# Side-chain replacements in a minibinder against a TNase-like protein

The target was a TNase-like domain-containing protein from Alphaproteobacteria.

Target sequence: MNISMRYFSILVVVSFSIFSFKYGFWSEASEASDSKIDTRAVSVLKGTITHVRDGDTFEINGIPVRISALDCAENSTPEGKKITRFAKKFLGKQAVCELTGAATYDRVVGYCSIEGKDFARTMMNETSCKLWAKYDVWDRY

Starting minibinder sequence: MKKKLWLKLLDKETGEIIAEGNAKILVSTDGQKVLIFKPDDQKHALHFPADLSDGLFEAFTEKGAKIFKTAKEAMDWVLQ

The two are predicted to dock like this:
């Protein structure tokens, strides 16, 4: 069961008279970059890539983002180190991450584009990172 | 983030606890806020935007406990 959908369903069912205010509030709260944003995103995180942890995790203005559906070798391995070196080429670039509502440890999960180019697709095309289809919740790949 | 935040998501009609657990607020260097909520009865943590919630939340902090209609109100109270 998708936990994010479960919570959304519960909120909608519980309050019909408050429903329009809450939905209006939600629409108003999505003021960041409204073009080309997937409507399934629960929030959008924008900023500069300030740190690359490994091939499928980086930080935007200090917020750690785990890239949805992307599975890269661990940084403790030679292959993972090579992938991480490639991902570090994106340090300092502007990213826009569409967050799915999932989190793992202290990382929020999202689909990110860097200067308009999809990051996960770039990593899968340019490195040995693979699609983790189970976690491609929006079926983008 | 060292400030502890516990949340209960309550059913508005029955008052039953739907989920409860630790929450953490991450703040970006430019002030964007994201809420991570790990319900005890769930295997995985959830992310809520700070402004996205319309449930009953009971927040527990060192200054006490209080019930709110939204996670945003709970977060604002905790951060005072």
């Amino acid at each position: 069961m998708n936990i994010s959908m479960r919570y959304f369903s519960i909120l909608v069912v519980v309050s019909f008279s408050i429903f329009s205010f809450k939905y209006g509030f939600w629409s108003e709260a999505s003021e960041a970059s409204d073009s080309k944003i997937d409507t399934r995103a629960v929030s959008v995180l924008k900023g500069t890539i300030t740190h690359v942890r490994d091939g499928d995790t980086f930080e935007i203005n200090g917020i750690p983002v785990r890239i949805s559906a992307l599975d890269c070798a661990e940084n403790s391995t030679p292959e993972g180190k090579k992938i991480t070196r490639f991902a570090k080429k994106f340090l300092g670039k502007q990213a826009v991450c569409e967050l799915t509502g999932a989190a793992t440890y202290d990382r929020v999960v999202g689909y990110c584009s860097i200067e308009g180019k999809d990051f996960a697709r770039t990593m899968m095309n340019e490195t040995s990172c693979k699609l983790w289809a189970k976690y491609d919740v929006w079926d983008r790949y | 983030m060292k400030k502890k935040l516990w949340l209960k998501l309550l059913d508005k009609e029955t008052g039953e606890i739907i989920a409860e657990g630790n929450a953490k607020i991450l703040v970006s260097t430019d002030g964007q806020k994201v809420l991570i909520f790990k319900p005890d009865d769930q295997k995985h943590a959830l992310h809520f935007p700070a402004d996205l919630s319309d449930g009953l939340f009971e927040a527990f902090t060192e200054k006490g406990a209080k019930i709110f209609k939204t996670a945003k109100e709970a977060m604002d109270w905790v951060l005072q």

All structures and binding effects described here were predicted by computation, and none was measured in an experiment.

1. V34W, in the binder's third strand, scored below the starting design. The valine had only grazed target I63 and V108, and with tryptophan there the binder could not be placed on the target with confidence. A light contact can look like room for a larger side chain, but the indole was probably too bulky for this space. The starting design remained the incumbent.

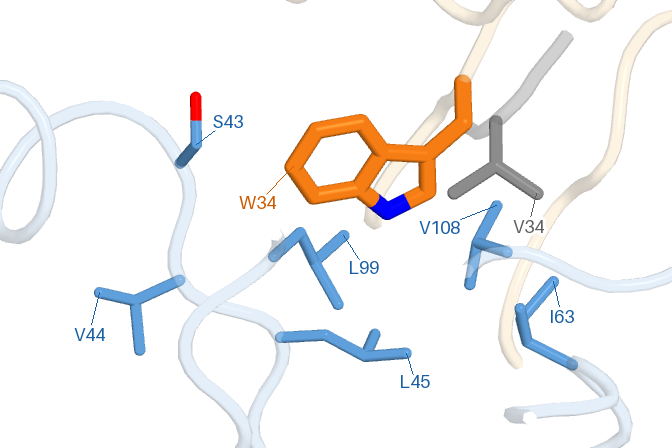
V34W, with the old side chain in gray, the new one in orange, and target residues including L45, I63, L99 and V108 in blue. These views use one predicted model apiece and draw its polar contacts as dashes; the description keeps to bonds found in a majority of the models.

2. S28F, in the second strand, was predicted to be deleterious. The serine had rested against target N61 and I63, whereas the phenylalanine variant gave no reliable binding arrangement. Since even a small side chain reached the target here, a rigid aromatic ring likely crowded the junction. The serine stayed.

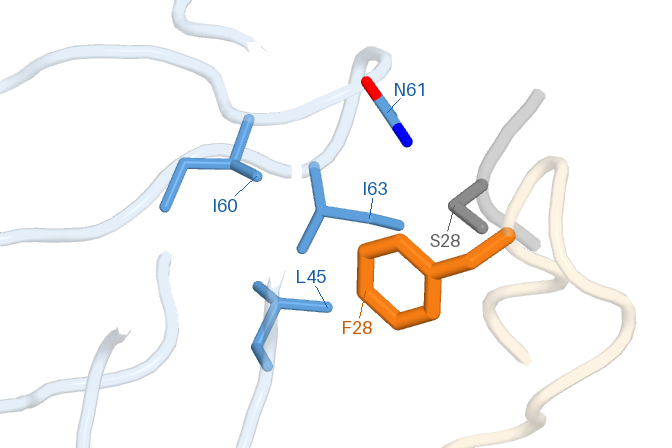
S28F laid onto the earlier design's pose, beside target L45, I60, N61 and I63.

3. K12D, a charge reversal in a binder loop, was predicted to be neutral. Neither lysine nor aspartate kept up any contact with the target, although the binder's modelled position shifted. With no steady partner across the interface, the sign of the charge seemed to matter little, and the incumbent was unchanged.

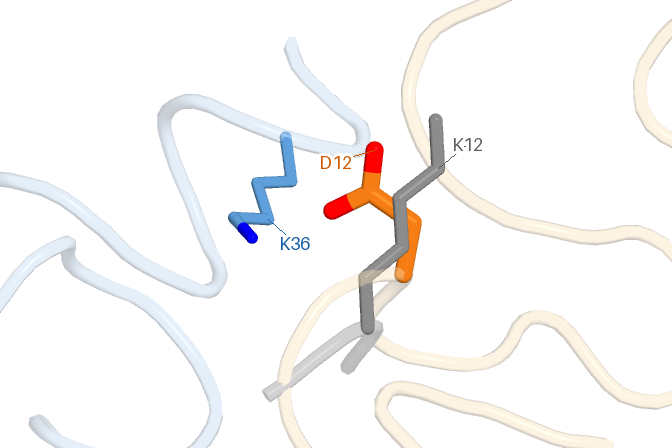
K12D near target K36, with the old binder laid onto the new pose.

4. G55Y, in another loop, scored above the incumbent and was carried forward. Glycine had made no lasting contact. The tyrosine lay against target I37 and formed a hydrogen bond to the backbone of target D38, and as the binder shifted, its L46 also met target I37. Covering that hydrophobic side chain may have helped, but so may simply replacing a flexible glycine with a residue that restrains the loop.

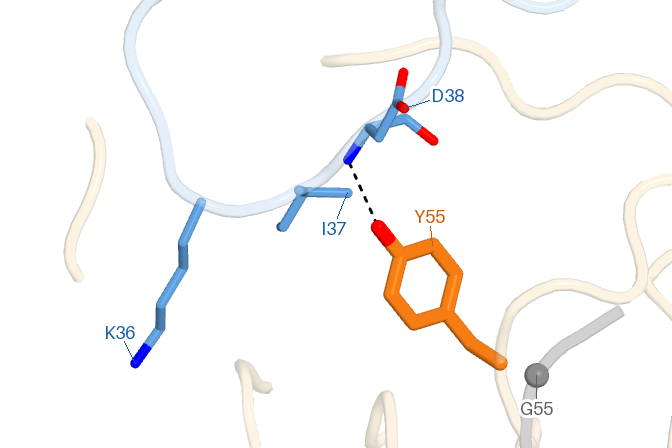
G55Y beside target K36, I37 and D38, with the old binder laid onto the new pose.

5. D54A, at the neighbouring loop position, scored level with the incumbent. The aspartate had sat near target D38, a pairing of negative charges, while alanine had no steady target contact. Removing the possible repulsion brought no evident benefit, perhaps because exposed loop charges can move apart or be screened by water. The variant was set aside.

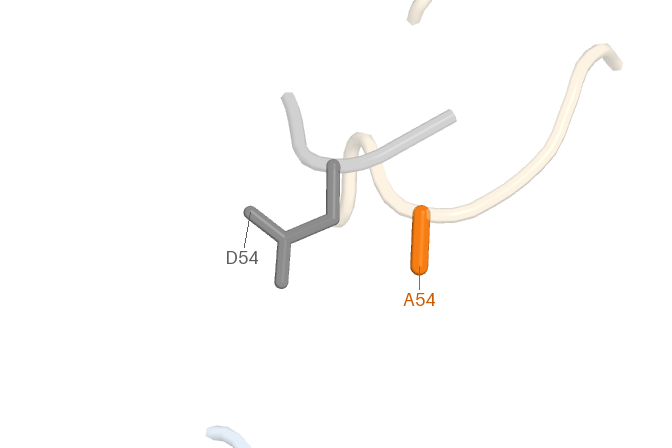
D54A, with no target residue close enough to be drawn.

6. F48Y, in the fourth strand, was predicted to be strongly deleterious. Phenylalanine had packed against target I37 and T39, and adding just a hydroxyl left no confidently modelled complex. A plausible explanation was that the longer, more polar ring did not fit its surroundings, since burying a hydroxyl without a hydrogen-bond partner is costly. The incumbent stood.

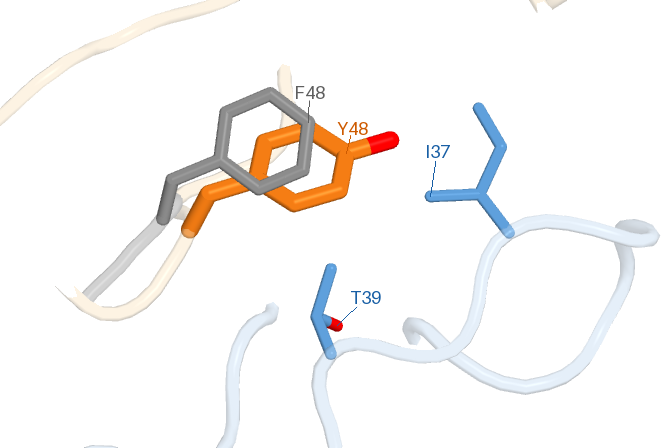
F48Y laid onto the earlier design's pose, next to target I37 and T39.

7. F48I, at the same position, was predicted to be beneficial and joined G55Y in the incumbent. Isoleucine only brushed target I37 and T39, but the binder resettled around it. Binder V34 now packed against target I63, binder F37 reached target I37, and binder P49 exchanged target S43 for T39. Taken with the tyrosine result, this suggested that a compact, nonpolar side chain let the surrounding surfaces fit better, even while touching less itself.

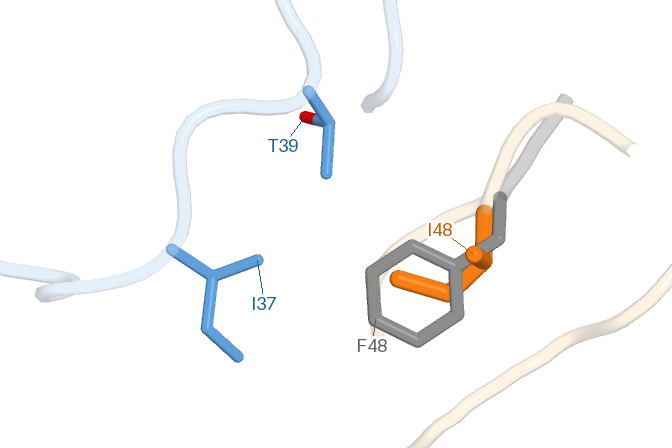
F48I with target I37 and T39.

8. S28G, in the second strand, scored above the incumbent and was kept. The serine's packing against target N61 and I63 dwindled to a faint touch, the binder moved, and binder L26 lost its contact with target I63. These losses did not by themselves explain the gain. However, glycine ranked over serine, and serine had ranked over phenylalanine, a trend consistent with very little room at this spot.

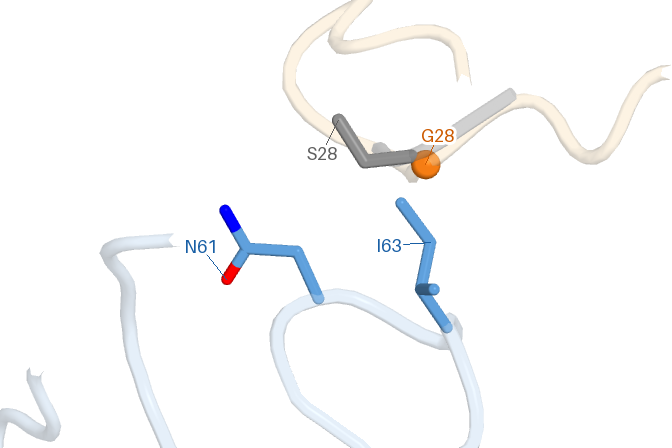
S28G with target N61 and I63.

9. Q42Y, in the loop before the fourth strand, was predicted to be neutral. Glutamine had leaned on target S35 and hydrogen-bonded to its backbone. Tyrosine still met target S35, added target I37, and bonded to the backbone of target K36 instead. This looked like an even trade between side chains that can both pack and donate a hydrogen bond, and the glutamine was retained.

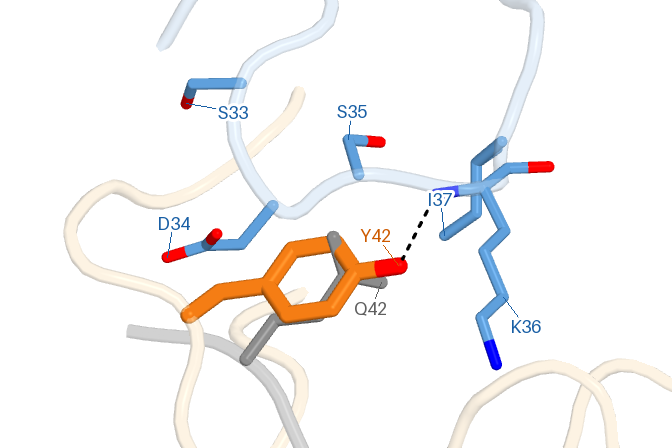
Q42Y beside target S33, D34, S35, K36 and I37.

10. I36W, in the third strand, scored below the incumbent. Isoleucine had nestled among target A103, D106, R107 and V108, where a loop runs into a strand. Tryptophan gave up that whole patch to lie against target Y105 and hydrogen-bond to its backbone. The large, flat ring apparently could not occupy the niche that suited a branched aliphatic group, and the new bond did not make up for it.

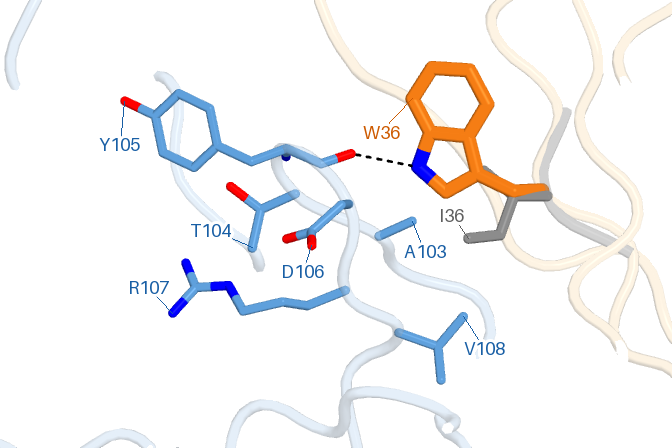
I36W with the target stretch from A103 to V108.

11. K24E in the second strand, combined with I36W, was predicted to be deleterious. The lysine had been only in glancing contact with target Y105 and D106, and glutamate had no steady partner. Tryptophan again traded the isoleucine's patch for target Y105. Because I36W had already scored poorly alone, the loss could not be pinned on the charge reversal, which simply failed to rescue it. Neither replacement was kept.

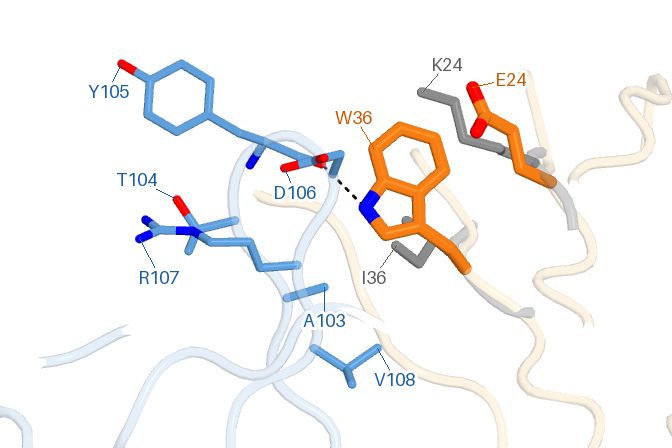
K24E and I36W with target A103, T104, Y105, D106, R107 and V108.

12. T29E, in the loop between the second and third strands, scored about the same as the incumbent. Threonine's backbone had been hydrogen-bonded to the backbone of target N61. Glutamate preserved that bond and added some packing on the same residue. A main-chain interaction can survive a change of side chain, which probably accounted for the tolerance. The threonine stayed.

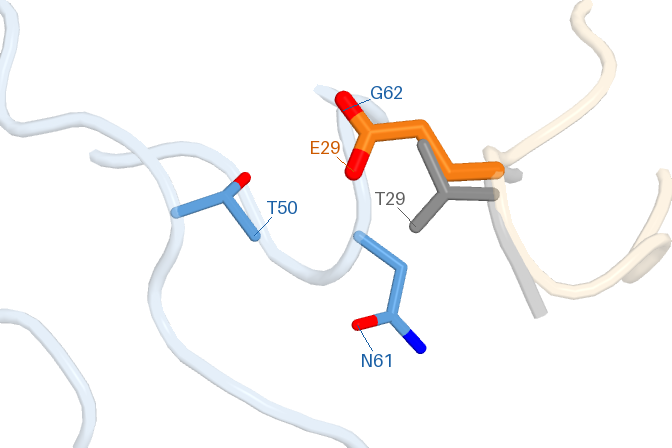
T29E near target T50, N61 and G62.

13. H47Q, in the fourth strand, was predicted to be neutral. Like histidine, glutamine packed against target L99, G101 and V108 and paired its backbone with that of target G101. It added hydrogen bonds to target S43 and the G101 backbone, and in the shifted complex binder K24 formed a salt bridge with target D106. The extra polar contacts may only have repaid the cost of taking those groups out of water. Histidine was retained.

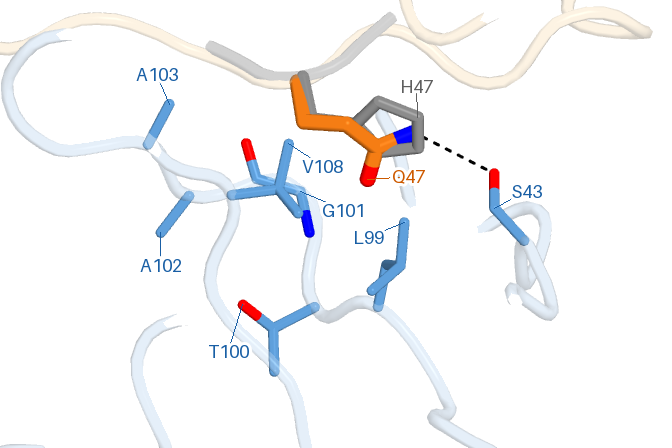
H47Q among target residues including S43, L99, G101 and V108.

14. Y55V, in the loop after the fourth strand, scored on a par with the incumbent. Valine lost the tyrosine's contacts with target I37 and D38, and binder L9, A19 and F37 also parted from target I37 as the pose changed. That packing therefore appeared dispensable, and the earlier gain at position 55 may have owed more to removing glycine than to the aromatic ring. Tyrosine remained in the incumbent.

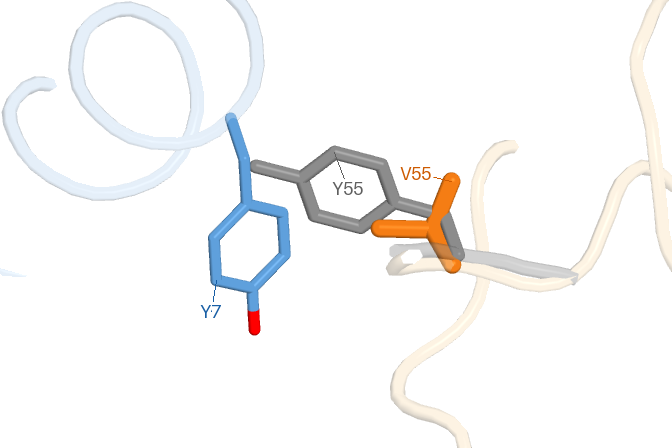
Y55V with target Y7, showing the old binder laid onto the new pose.

15. A45R in the fourth strand, together with D54A, was predicted to be strongly beneficial, and both entered the incumbent. Arginine kept the alanine's backbone hydrogen bond and packing with target A103, but lay against target Y105 instead of T104. D54A removed the like charge near target D38. The binder shifted, its K2 and K24 formed salt bridges with target D106, its L9 and A19 left target I37, and its D30 lost a hydrogen bond to target N61. D54A had been neutral in an earlier incumbent, which pointed toward the arginine, whose long chain and flat tip suit an aromatic neighbour. A45R was never tried alone, though, so a joint effect remained possible.

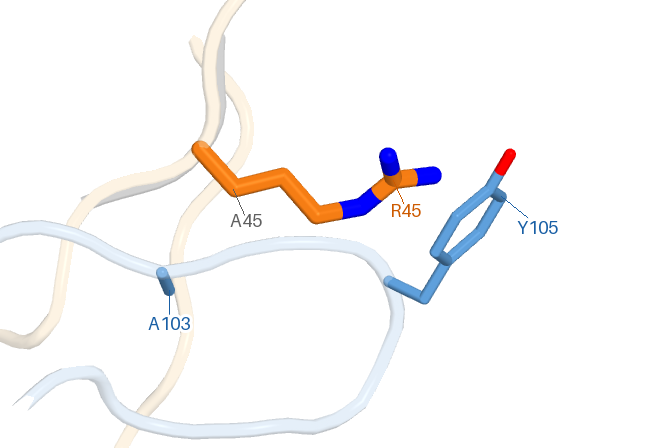
A45R beside target A103 and Y105, with the old binder laid onto the new pose.

16. T29H, in the loop after the second strand, was predicted to be neutral. Histidine maintained the main-chain bond to target N61 and added packing against target N61 and G62, while a shift restored the hydrogen bond from binder D30 to target N61. As with glutamate, the backbone seemed to do the useful work at this position, and the replacement was not adopted.

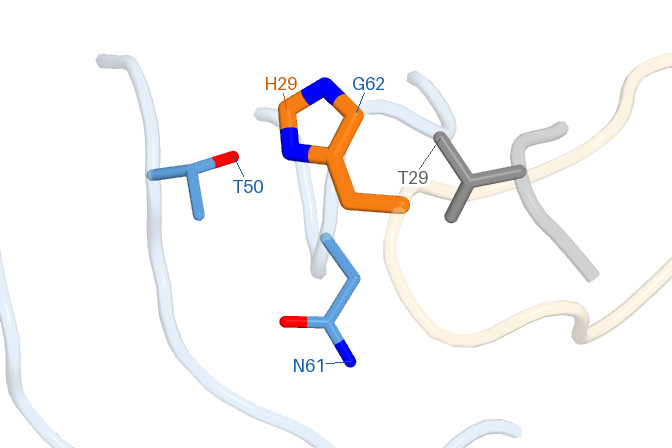
T29H near target T50, N61 and G62.

17. A54I, in the loop after the fourth strand, scored level with the incumbent. Alanine had no persistent contact, whereas isoleucine reached target F25 in an altered pose. Neither removing a charge nor adding hydrophobic bulk here had changed the ranking on its own, so the position was probably peripheral to the interface. Alanine stayed.

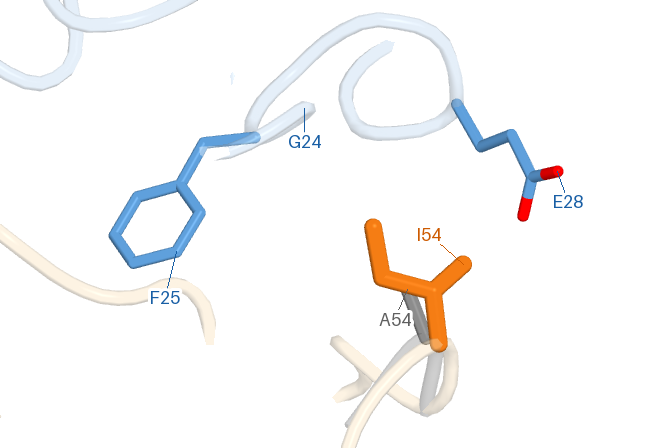
A54I near target G24, F25 and E28, with the old binder laid onto the new pose.

18. D30F, in the loop before the third strand, scored far below the incumbent. Both side chains packed against target N61, but the binder moved. Binder T29 made further contacts with target N61 and binder L52 met target W26, while binder Q32 lost its packing on target L45 and its hydrogen bond to the backbone of target K46. The bulky ring may have pulled Q32 off that target strand, at a cost the new contacts could not cover. The aspartate was kept.

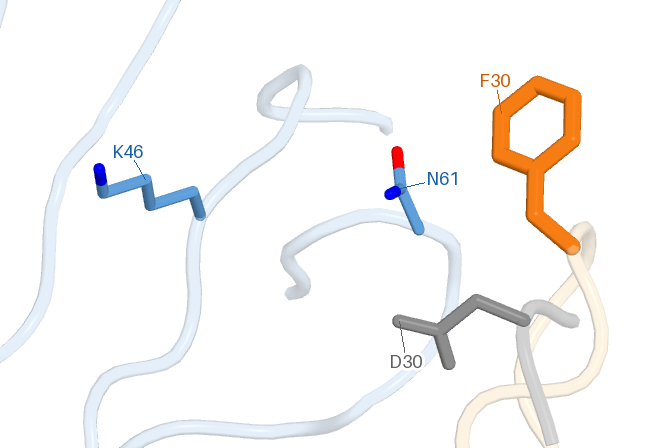
D30F with target K46 and N61.

19. L26M and F37N, in the second and third strands, were together predicted to be strongly deleterious. Leucine had rested on target P64 and phenylalanine had only skimmed target Y7. With both replaced, no dependable binding arrangement emerged. Flexible methionine might have fitted the proline less well, or polar asparagine might have disturbed the binder's own hydrophobic packing, but no variant separated these possibilities. Neither replacement was carried forward.

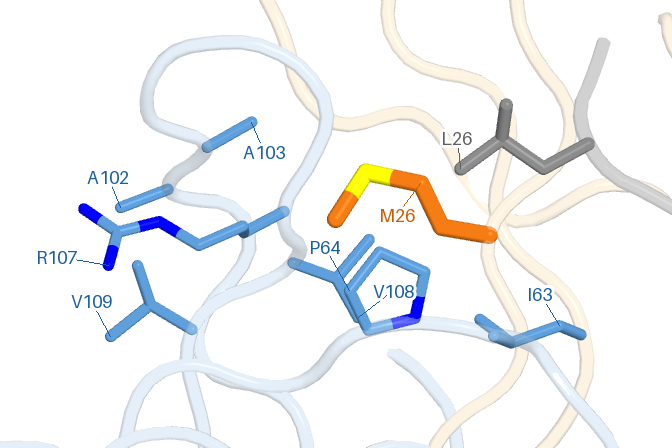
L26M laid onto the earlier design's pose, among target residues including I63, P64, R107 and V108.

The best design overall was variant 15, which carried S28G, A45R, F48I, D54A and G55Y. It scored far above the starting design, and its interface was predicted with confidence.

Final minibinder sequence: MKKKLWLKLLDKETGEIIAEGNAKILVGTDGQKVLIFKPDDQKHRLHIPADLSAYLFEAFTEKGAKIFKTAKEAMDWVLQ

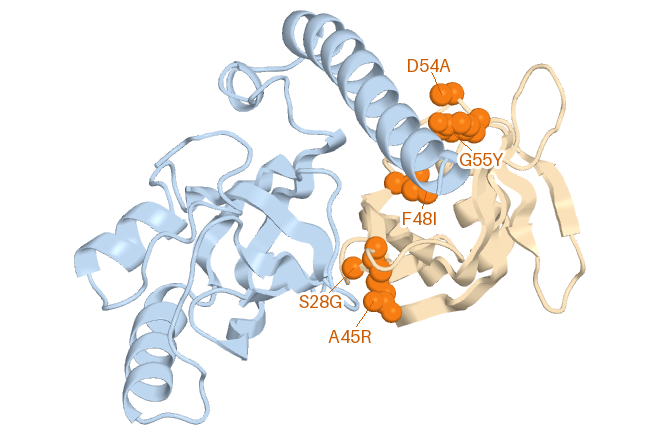
The whole final complex, with the target in pale blue, the binder in pale orange, and the side chains that differ from the start as orange spheres.

For this target, the predictions favored a binder whose fourth strand paired with a target loop, through backbone hydrogen bonds from binder positions 45 and 47 to target A103 and G101. Histidine or glutamine served at 47, against target L99 and V108. Arginine at 45, introduced with alanine at 54, lay against target Y105, while binder K2 and K24 offered positive charge to target D106. Elsewhere, the backbone of binder position 29 held target N61, and binder Q32 engaged target L45 and K46.

The preferred packing came from modest aliphatic side chains: binder V34 against target I63 and V108, and binder I36 among target A103 and D106 to V108, with binder L26 resting on target P64. Glycine did best at binder position 28 and isoleucine at 48, apparently by letting their neighbours settle. Binder loop positions 12, 29, 42 and 54 tolerated the replacements tried, and 55 accepted tyrosine or valine. The predictions disfavored large aromatics at binder positions 28, 30, 34 and 36, tyrosine at 48, and the combination of L26M with F37N. Overall, they rewarded a close fit along the binder's strands more reliably than extra contacts from its loops.